Scientist: An arginine on one of the target's helices stands out at this site, with both acidic and oily binder side chains around it. The target is nicotinamide-nucleotide amidase from Microbacteriaceae, and the binder is a 72-residue miniprotein.

The target sequence is: MDVVEALAERAQERGARLAVAESLTCGLLASTIGKGASAQEWFAGGVICYALDVKERLLGLEPGTDPCSPQCAEQLARGVRRLIVADIAVSVTGVGGPDPSDGHPPGTVYVGWADDTGTGHRALALDTDDPGEVLEASVEAALDVFLDRLG

The starting binder is: RDSLDELIDAYYEFLQSSYANKGKFNEGLLAKLEQKAADFNREYRDLYRVKLQILKHGKDRILVIIFTPANQ

Structure prediction before any mutation:
């Protein structure tokens, strides 16, 4: 079963409303999820935001937080969950490459999640400097996190 | 209160209406949201742009809101 197909089925079974916050993945995560069956009924879309001060005001990111960190990923997921009034939210931030950014090597990715139990993250240290491979792996990890939180 | 606050309020209203109607868009609230996005782009023209992107797959429409720096 396709991961997106599995996500659509499980979200509908749980009656769960999903949302995303994207920085690194630039809308690829939302676009991928939006292809799921009946997506408009369980997927509320999300926010793509590159600007730090907008992340602070819109998503509640604490000033001074490293944008490529597990703390940022968790805060962005919590922020978009509150904004959209979702049941589960996932965020993706990191460095796609091929060059390092902000002192972080390419393939440094954090997938944040937020649900009614709290927040958490999954850290990826991807063994690639190809931006396309980093983006694909990041989307796949984010989908896996959604499935994990849906149970 | 500035245009970002007004944009957030309009986005929230749009989302709540959509959720209550199986994800379908309320066109009046979408138009209001579009107006608030335009107001934001005018006020923040030197710093940011906001874009409302509608993802369409079959009959489904999903709204994504995108904030970028103005110089991109």

How do they fit together?

Colleague: Every structure and binding outcome here is computed, and none is measured. That arginine is the target's Arg57, met by the binder's Asp2, Leu4, Asp5 and Tyr44. The binder's first helix continues past target Leu83 and Ile84 to Arg17, while its second strand pairs with the target's backbone along Gly46 to Tyr50.

Scientist: Taking that as the working design, what happens on mutating the binder's aspartate 2 to glutamate?

Colleague: The design is far less likely to bind, by the model. Asp2 forms a salt bridge with target Arg57, whereas the glutamate version cannot be placed reliably. The charge is unchanged, so the extra methylene may spoil the geometry, but there are no trustworthy new contacts to confirm that.

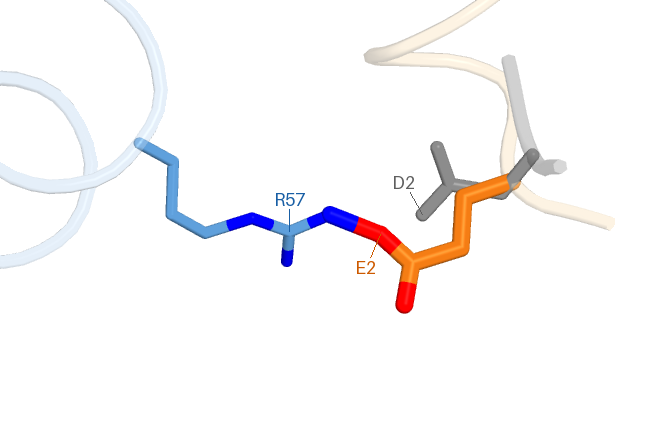
Aspartate 2 to glutamate beside target Arg57, with the old side chain gray, the new one orange and target residues blue. These views use one predicted model apiece and draw its polar contacts as dashes; only those that persist from model to model count as bonds in the text.

Scientist: And aspartate 60 to glycine, in the second strand?

Colleague: It is about level by the score, so Asp60 stays. Aspartate rests against target Ser38 and Gln40 and hydrogen-bonds to the backbone of Ala39. Glycine only grazes Gln40, and binder Arg61 loses its backbone hydrogen bond to that residue. Apparently these contacts add little overall.

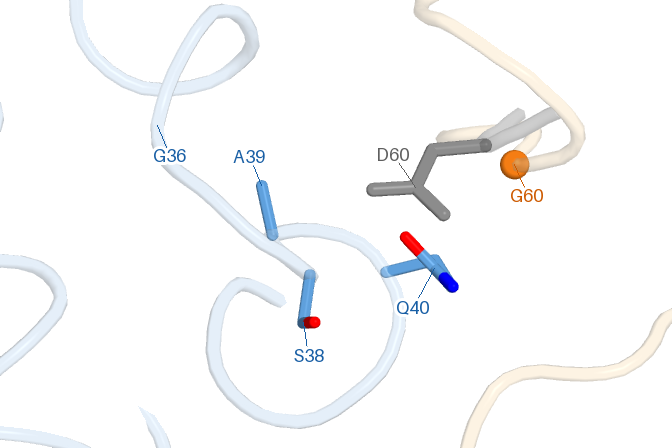
Aspartate 60 to glycine, with target Gly36, Ser38, Ala39 and Gln40.

Scientist: Further along that strand, what about isoleucine 62 to asparagine?

Colleague: That design is far inferior by the score. Ile62 nestles against target Ala39, Gln40 and Phe43, and with asparagine no dependable binding arrangement emerges. A polar amide is probably a poor substitute for hydrocarbon on this largely nonpolar patch.

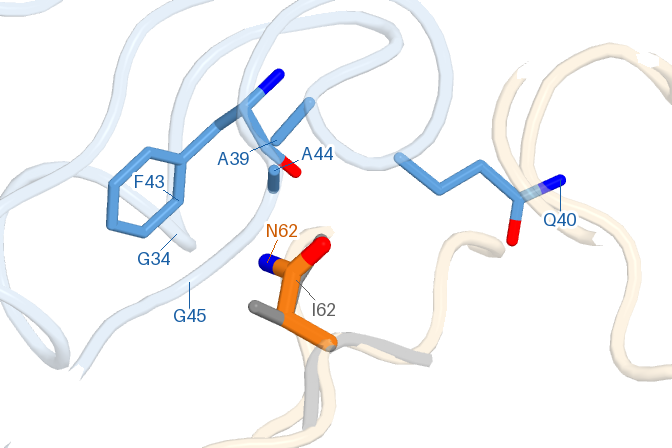
Isoleucine 62 to asparagine, overlaid on the earlier pose near target Ala39, Gln40 and Phe43.

Scientist: In the first helix, how does tyrosine 19 to arginine fare?

Colleague: It is superior by the score and becomes the working design. Tyrosine lies against target Arg17. Arginine keeps that contact, reaches target Val85 and hydrogen-bonds to its backbone. Elsewhere, binder His57 gains a hydrogen bond to the backbone of target Lys35. The long side chain's new interactions plausibly outweigh the cost of bringing positive charges together.

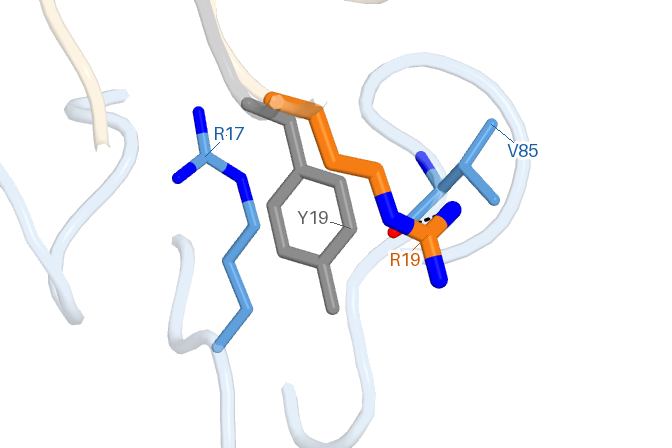
Tyrosine 19 to arginine, with target Arg17 and Val85.

Scientist: With Arg19 in place, what does aspartate 60 to glycine do?

Colleague: By the model, binding is about as likely as before, and the mutation is not kept. Again the contacts with target Ser38 and Ala39 vanish, leaving a faint touch on Gln40.

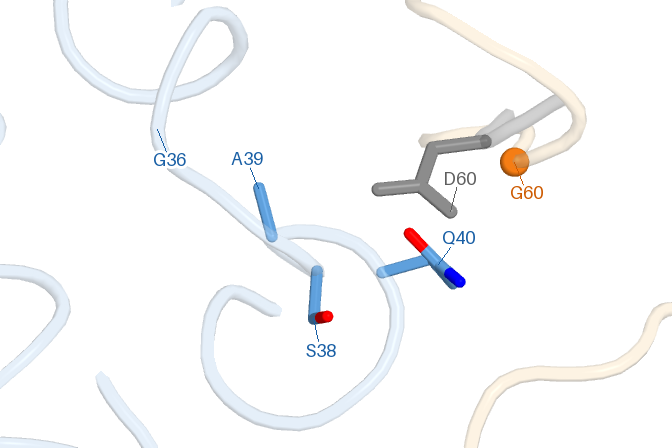
Aspartate 60 to glycine, beside target Ser38, Ala39 and Gln40.

Scientist: What about tyrosine 44 to glutamine, in the second helix?

Colleague: This one is inferior by the score. Tyr44 hydrogen-bonds to target Arg57, while glutamine makes no consistent contact with the target. Glutamine can form hydrogen bonds too, but it is shorter and more flexible, so it presumably cannot hold its polar group where the ring holds the hydroxyl.

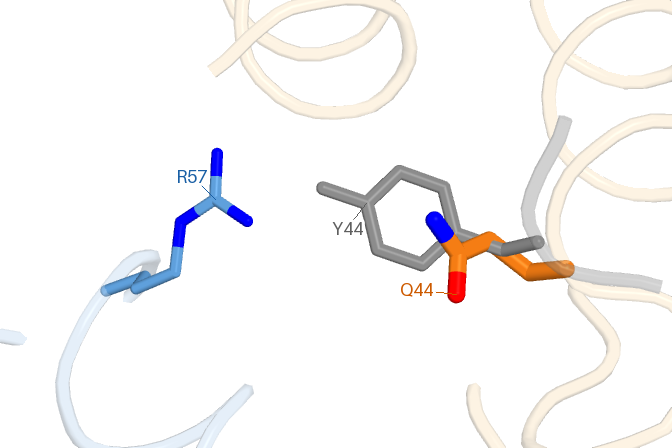
Tyrosine 44 to glutamine, with target Arg57.

Scientist: And glycine 23 to threonine, in the loop after the first helix?

Colleague: The model makes it much less likely to bind. Both residues merely brush target Gln40, and binder Lys22 even gains a contact with target Glu41, so the contacts don't explain the drop. Perhaps the loop needs a backbone shape that a beta-branched residue like threonine resists.

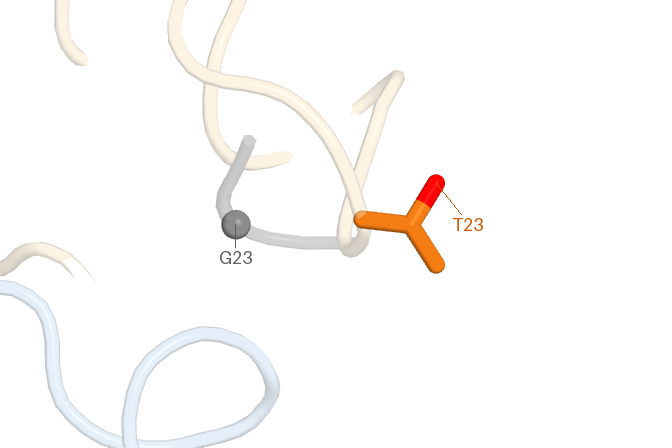
Glycine 23 to threonine, with the old binder overlaid on the new pose and no target residue near enough to draw.

Scientist: How does isoleucine 62 to tyrosine compare with the working design?

Colleague: By the score it is far inferior. The isoleucine's fit against target Ala39, Gln40 and Phe43 gives way to a complex the model cannot settle on. Since asparagine also fares badly, I infer that this spot needs a nonpolar side chain of moderate size, and that tyrosine is too bulky.

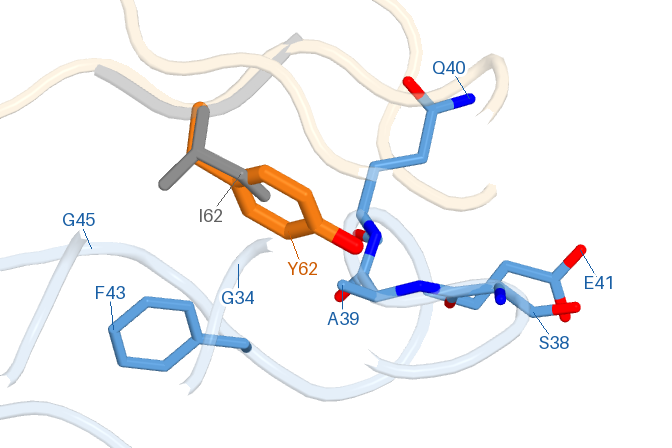
Isoleucine 62 to tyrosine, overlaid on the earlier pose near target Ala39, Gln40 and Phe43.

Scientist: Near the binder's amino terminus, what comes of leucine 4 to glutamate?

Colleague: Binding becomes far less likely, by the model. Leu4 leans on target Arg57, and the glutamate design has no convincing placement. An opposite charge looks attractive, but arginine also has a hydrocarbon stem that leucine can cover. Another acid may also be repelled by the binder's Asp2 and Asp5.

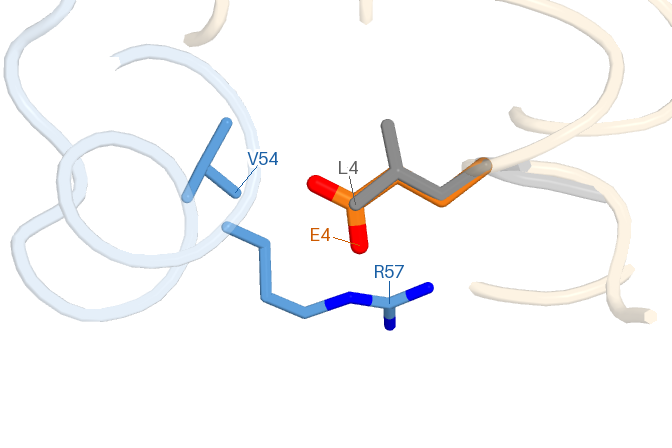
Leucine 4 to glutamate, overlaid on the earlier pose beside target Val54 and Arg57.

Scientist: And leucine 15 to glutamine, further along that helix?

Colleague: The design is far superior by the score, so Gln15 joins Arg19 in the working design. Leucine simply touches target Ile84. Glutamine retains that contact, hydrogen-bonds to target Arg17 through both side chain and backbone, and bonds to the backbone of target Ala44. Nearby, binder Tyr11 gains contact with target Ile84, binder Tyr12 meets target Leu83, and binder Arg19 forms a salt bridge with target Asp87. The amide seems to satisfy polar groups that leucine cannot, helping the whole helix sit more snugly.

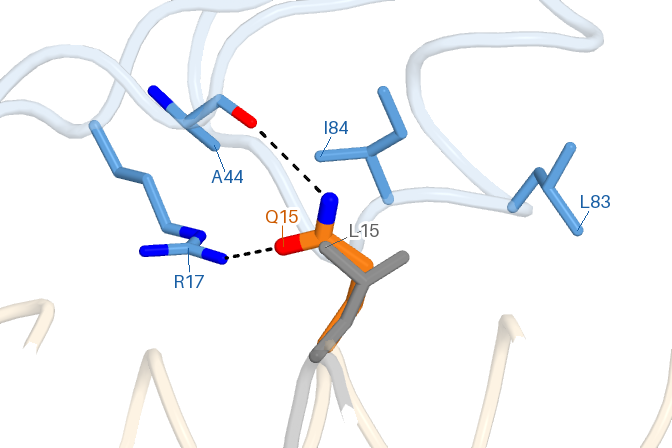
Leucine 15 to glutamine, with target Arg17, Ala44, Leu83 and Ile84.

Scientist: What does lysine 22 to glutamine do in the loop?

Colleague: The score is essentially unchanged, and Lys22 remains. Either residue only skims target Gln40 and Glu41, which suggests that the lysine's charge gains little from the nearby glutamate.

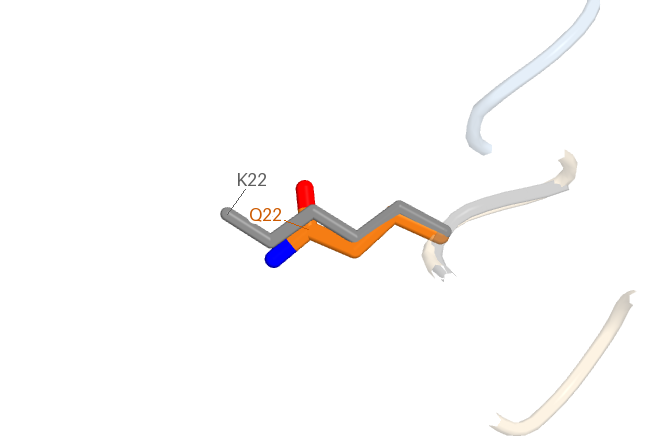
Lysine 22 to glutamine, with no target residue near enough to draw.

Scientist: In the first strand, how about tyrosine 48 to valine?

Colleague: That design is much less likely to bind, by the model. Tyr48 lies against target Ala51 and Val54 and hydrogen-bonds to Asp53. Valine has only a glancing contact with target Leu58, and the binder sits differently. The short side chain probably cannot span the gap, and it has no hydroxyl to offer Asp53.

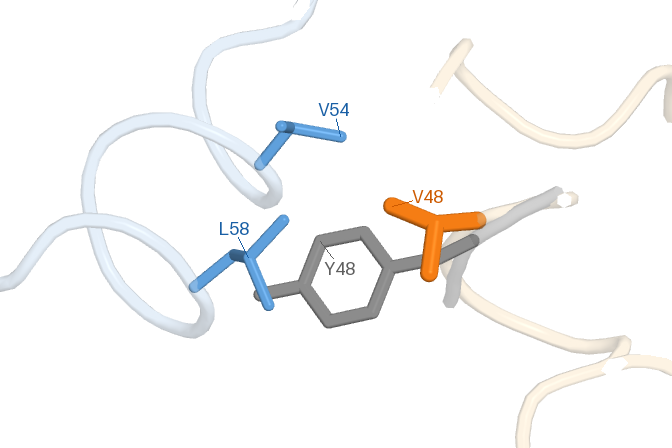
Tyrosine 48 to valine, with the old binder overlaid on the new pose near target Val54 and Leu58.

Scientist: And aspartate 5 to glutamine?

Colleague: It comes out far inferior by the score. Asp5 makes a salt bridge with target Arg57, and with glutamine the binder's position becomes uncertain. Losing the negative charge is the likeliest cause, although the side chain also gets longer.

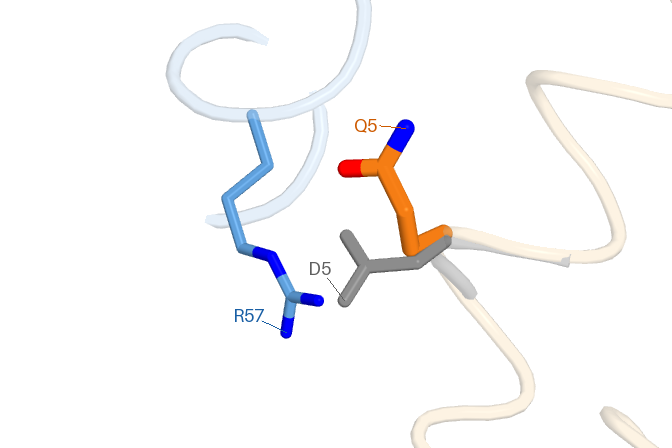
Aspartate 5 to glutamine, overlaid on the earlier pose beside target Arg57.

Scientist: What happens with tyrosine 11 to isoleucine, in the first helix?

Colleague: By the model it is more likely to bind, and Ile11 enters the working design. Tyrosine touches target Leu83 and Ile84, while isoleucine keeps only Leu83. Binder Gln15 gains contact with target Val85 but loses its bond to Ala44. Binder Ile65 also loses contact with target Val47, and binder Phe67 its backbone bond to target Tyr50. A compact aliphatic group may suit this oily patch, but the contacts, mostly losses, don't explain the gain.

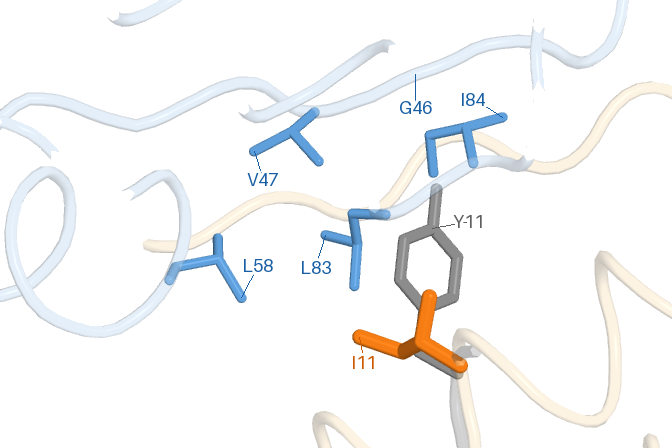
Tyrosine 11 to isoleucine, with target Gly46, Val47, Leu58, Leu83 and Ile84.

Scientist: How does aspartate 60 to methionine fare?

Colleague: It roughly ties by the score, so Asp60 is retained. Methionine still lies against target Ser38 and Gln40 but lacks the hydrogen bond to Ala39. With acidic, tiny and nonpolar residues all comparable, this position looks permissive.

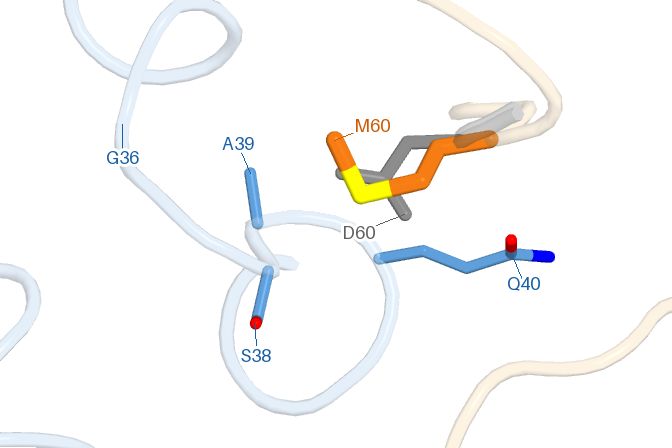
Aspartate 60 to methionine, with target Gly36, Ser38, Ala39 and Gln40.

Scientist: And glycine 23 to asparagine?

Colleague: The design is about equally likely to bind, by the model, and Gly23 stays. Glycine by now makes a backbone hydrogen bond to target Gln40. Asparagine keeps it, rests on Gln40, and adds bonds to target Arg17 and the backbones of Gln40 and Glu41. Binder Ser18 also bonds to target Arg17, while binder Gln15 loses target Val85. The new bonds may only repay the cost of displacing water. Unlike threonine, asparagine readily adopts glycine-like backbone shapes, which could explain the tolerance, though the surrounding design has changed too.

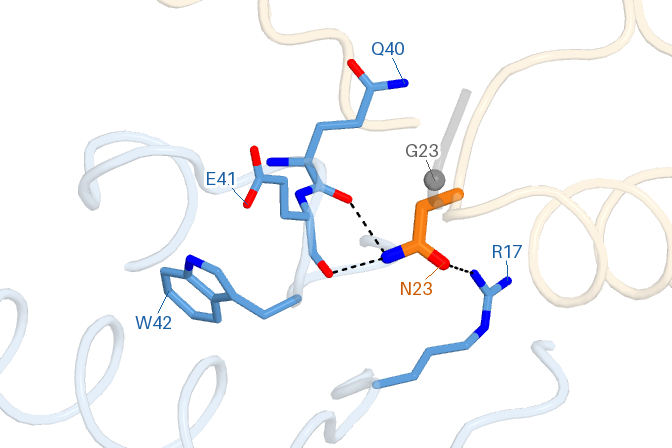
Glycine 23 to asparagine, with target Arg17, Gln40, Glu41 and Trp42.

Scientist: In the same loop, what about phenylalanine 25 to histidine?

Colleague: The score hardly moves, and the mutation is left out. Both rings sit at the fringe of target Gln40. Binder Phe67 regains its backbone bond to target Tyr50, and binder Thr68 touches that residue, with no evident benefit.

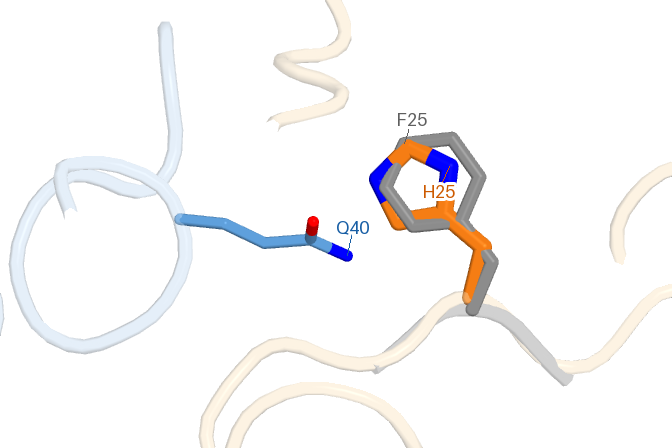
Phenylalanine 25 to histidine, with target Gln40.

Scientist: What does isoleucine 66 to tyrosine do in the second strand?

Colleague: It is neither superior nor inferior by the score, so Ile66 stays. Either side chain covers target Ile48, and binder Thr68 gains contact with target Tyr50. There appears to be room for a ring here, but no reward for one.

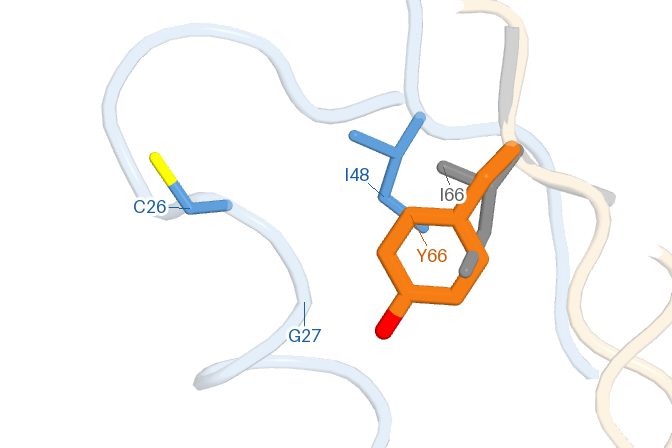
Isoleucine 66 to tyrosine, with target Cys26, Gly27 and Ile48.

Scientist: Which design ranks highest overall?

Colleague: The one combining tyrosine 11 to isoleucine, leucine 15 to glutamine and tyrosine 19 to arginine. It is far superior to the start by the score, and its interface is predicted with confidence.

Its sequence is: RDSLDELIDAIYEFQQSSRANKGKFNEGLLAKLEQKAADFNREYRDLYRVKLQILKHGKDRILVIIFTPANQ

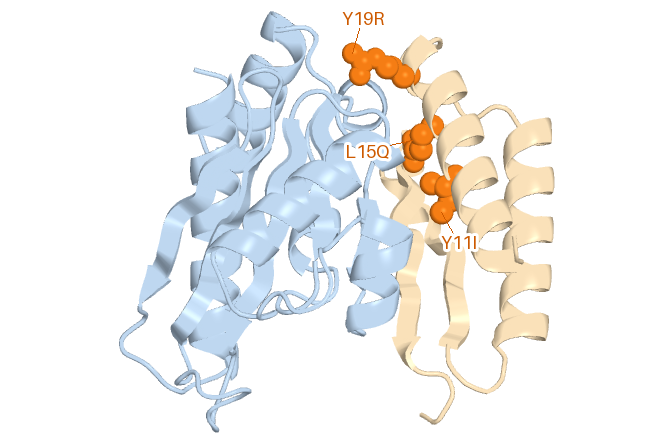
The whole final complex, with the target pale blue, the binder pale orange and the side chains that differ from the start as orange spheres.

Scientist: So what does this target want from a binder?

Colleague: The predictions favor surrounding target Arg57 with aspartates at binder positions 2 and 5 and leucine at 4. Tyrosine is preferred to glutamine at 44, although its bond to Arg57 is absent from the final model. Along the first helix, they favor a compact nonpolar residue at 11 against target Leu83, a hydrogen-bonding amide at 15 beside target Arg17, and arginine at 19 reaching target Val85 and Asp87.

In the strands, they favor tyrosine at 48 for target Asp53 and Val54, and isoleucine at 62 against target Phe43. Backbone pairing with target Gly46 and Ile48 appears in both the starting and final designs. Binder positions 22, 25, 60 and 66 tolerate the substitutions tried. The predictions argue against lengthening Asp2, neutralizing Asp5, charging Leu4, shrinking Tyr48, putting threonine at 23, or making position 62 polar or bulky.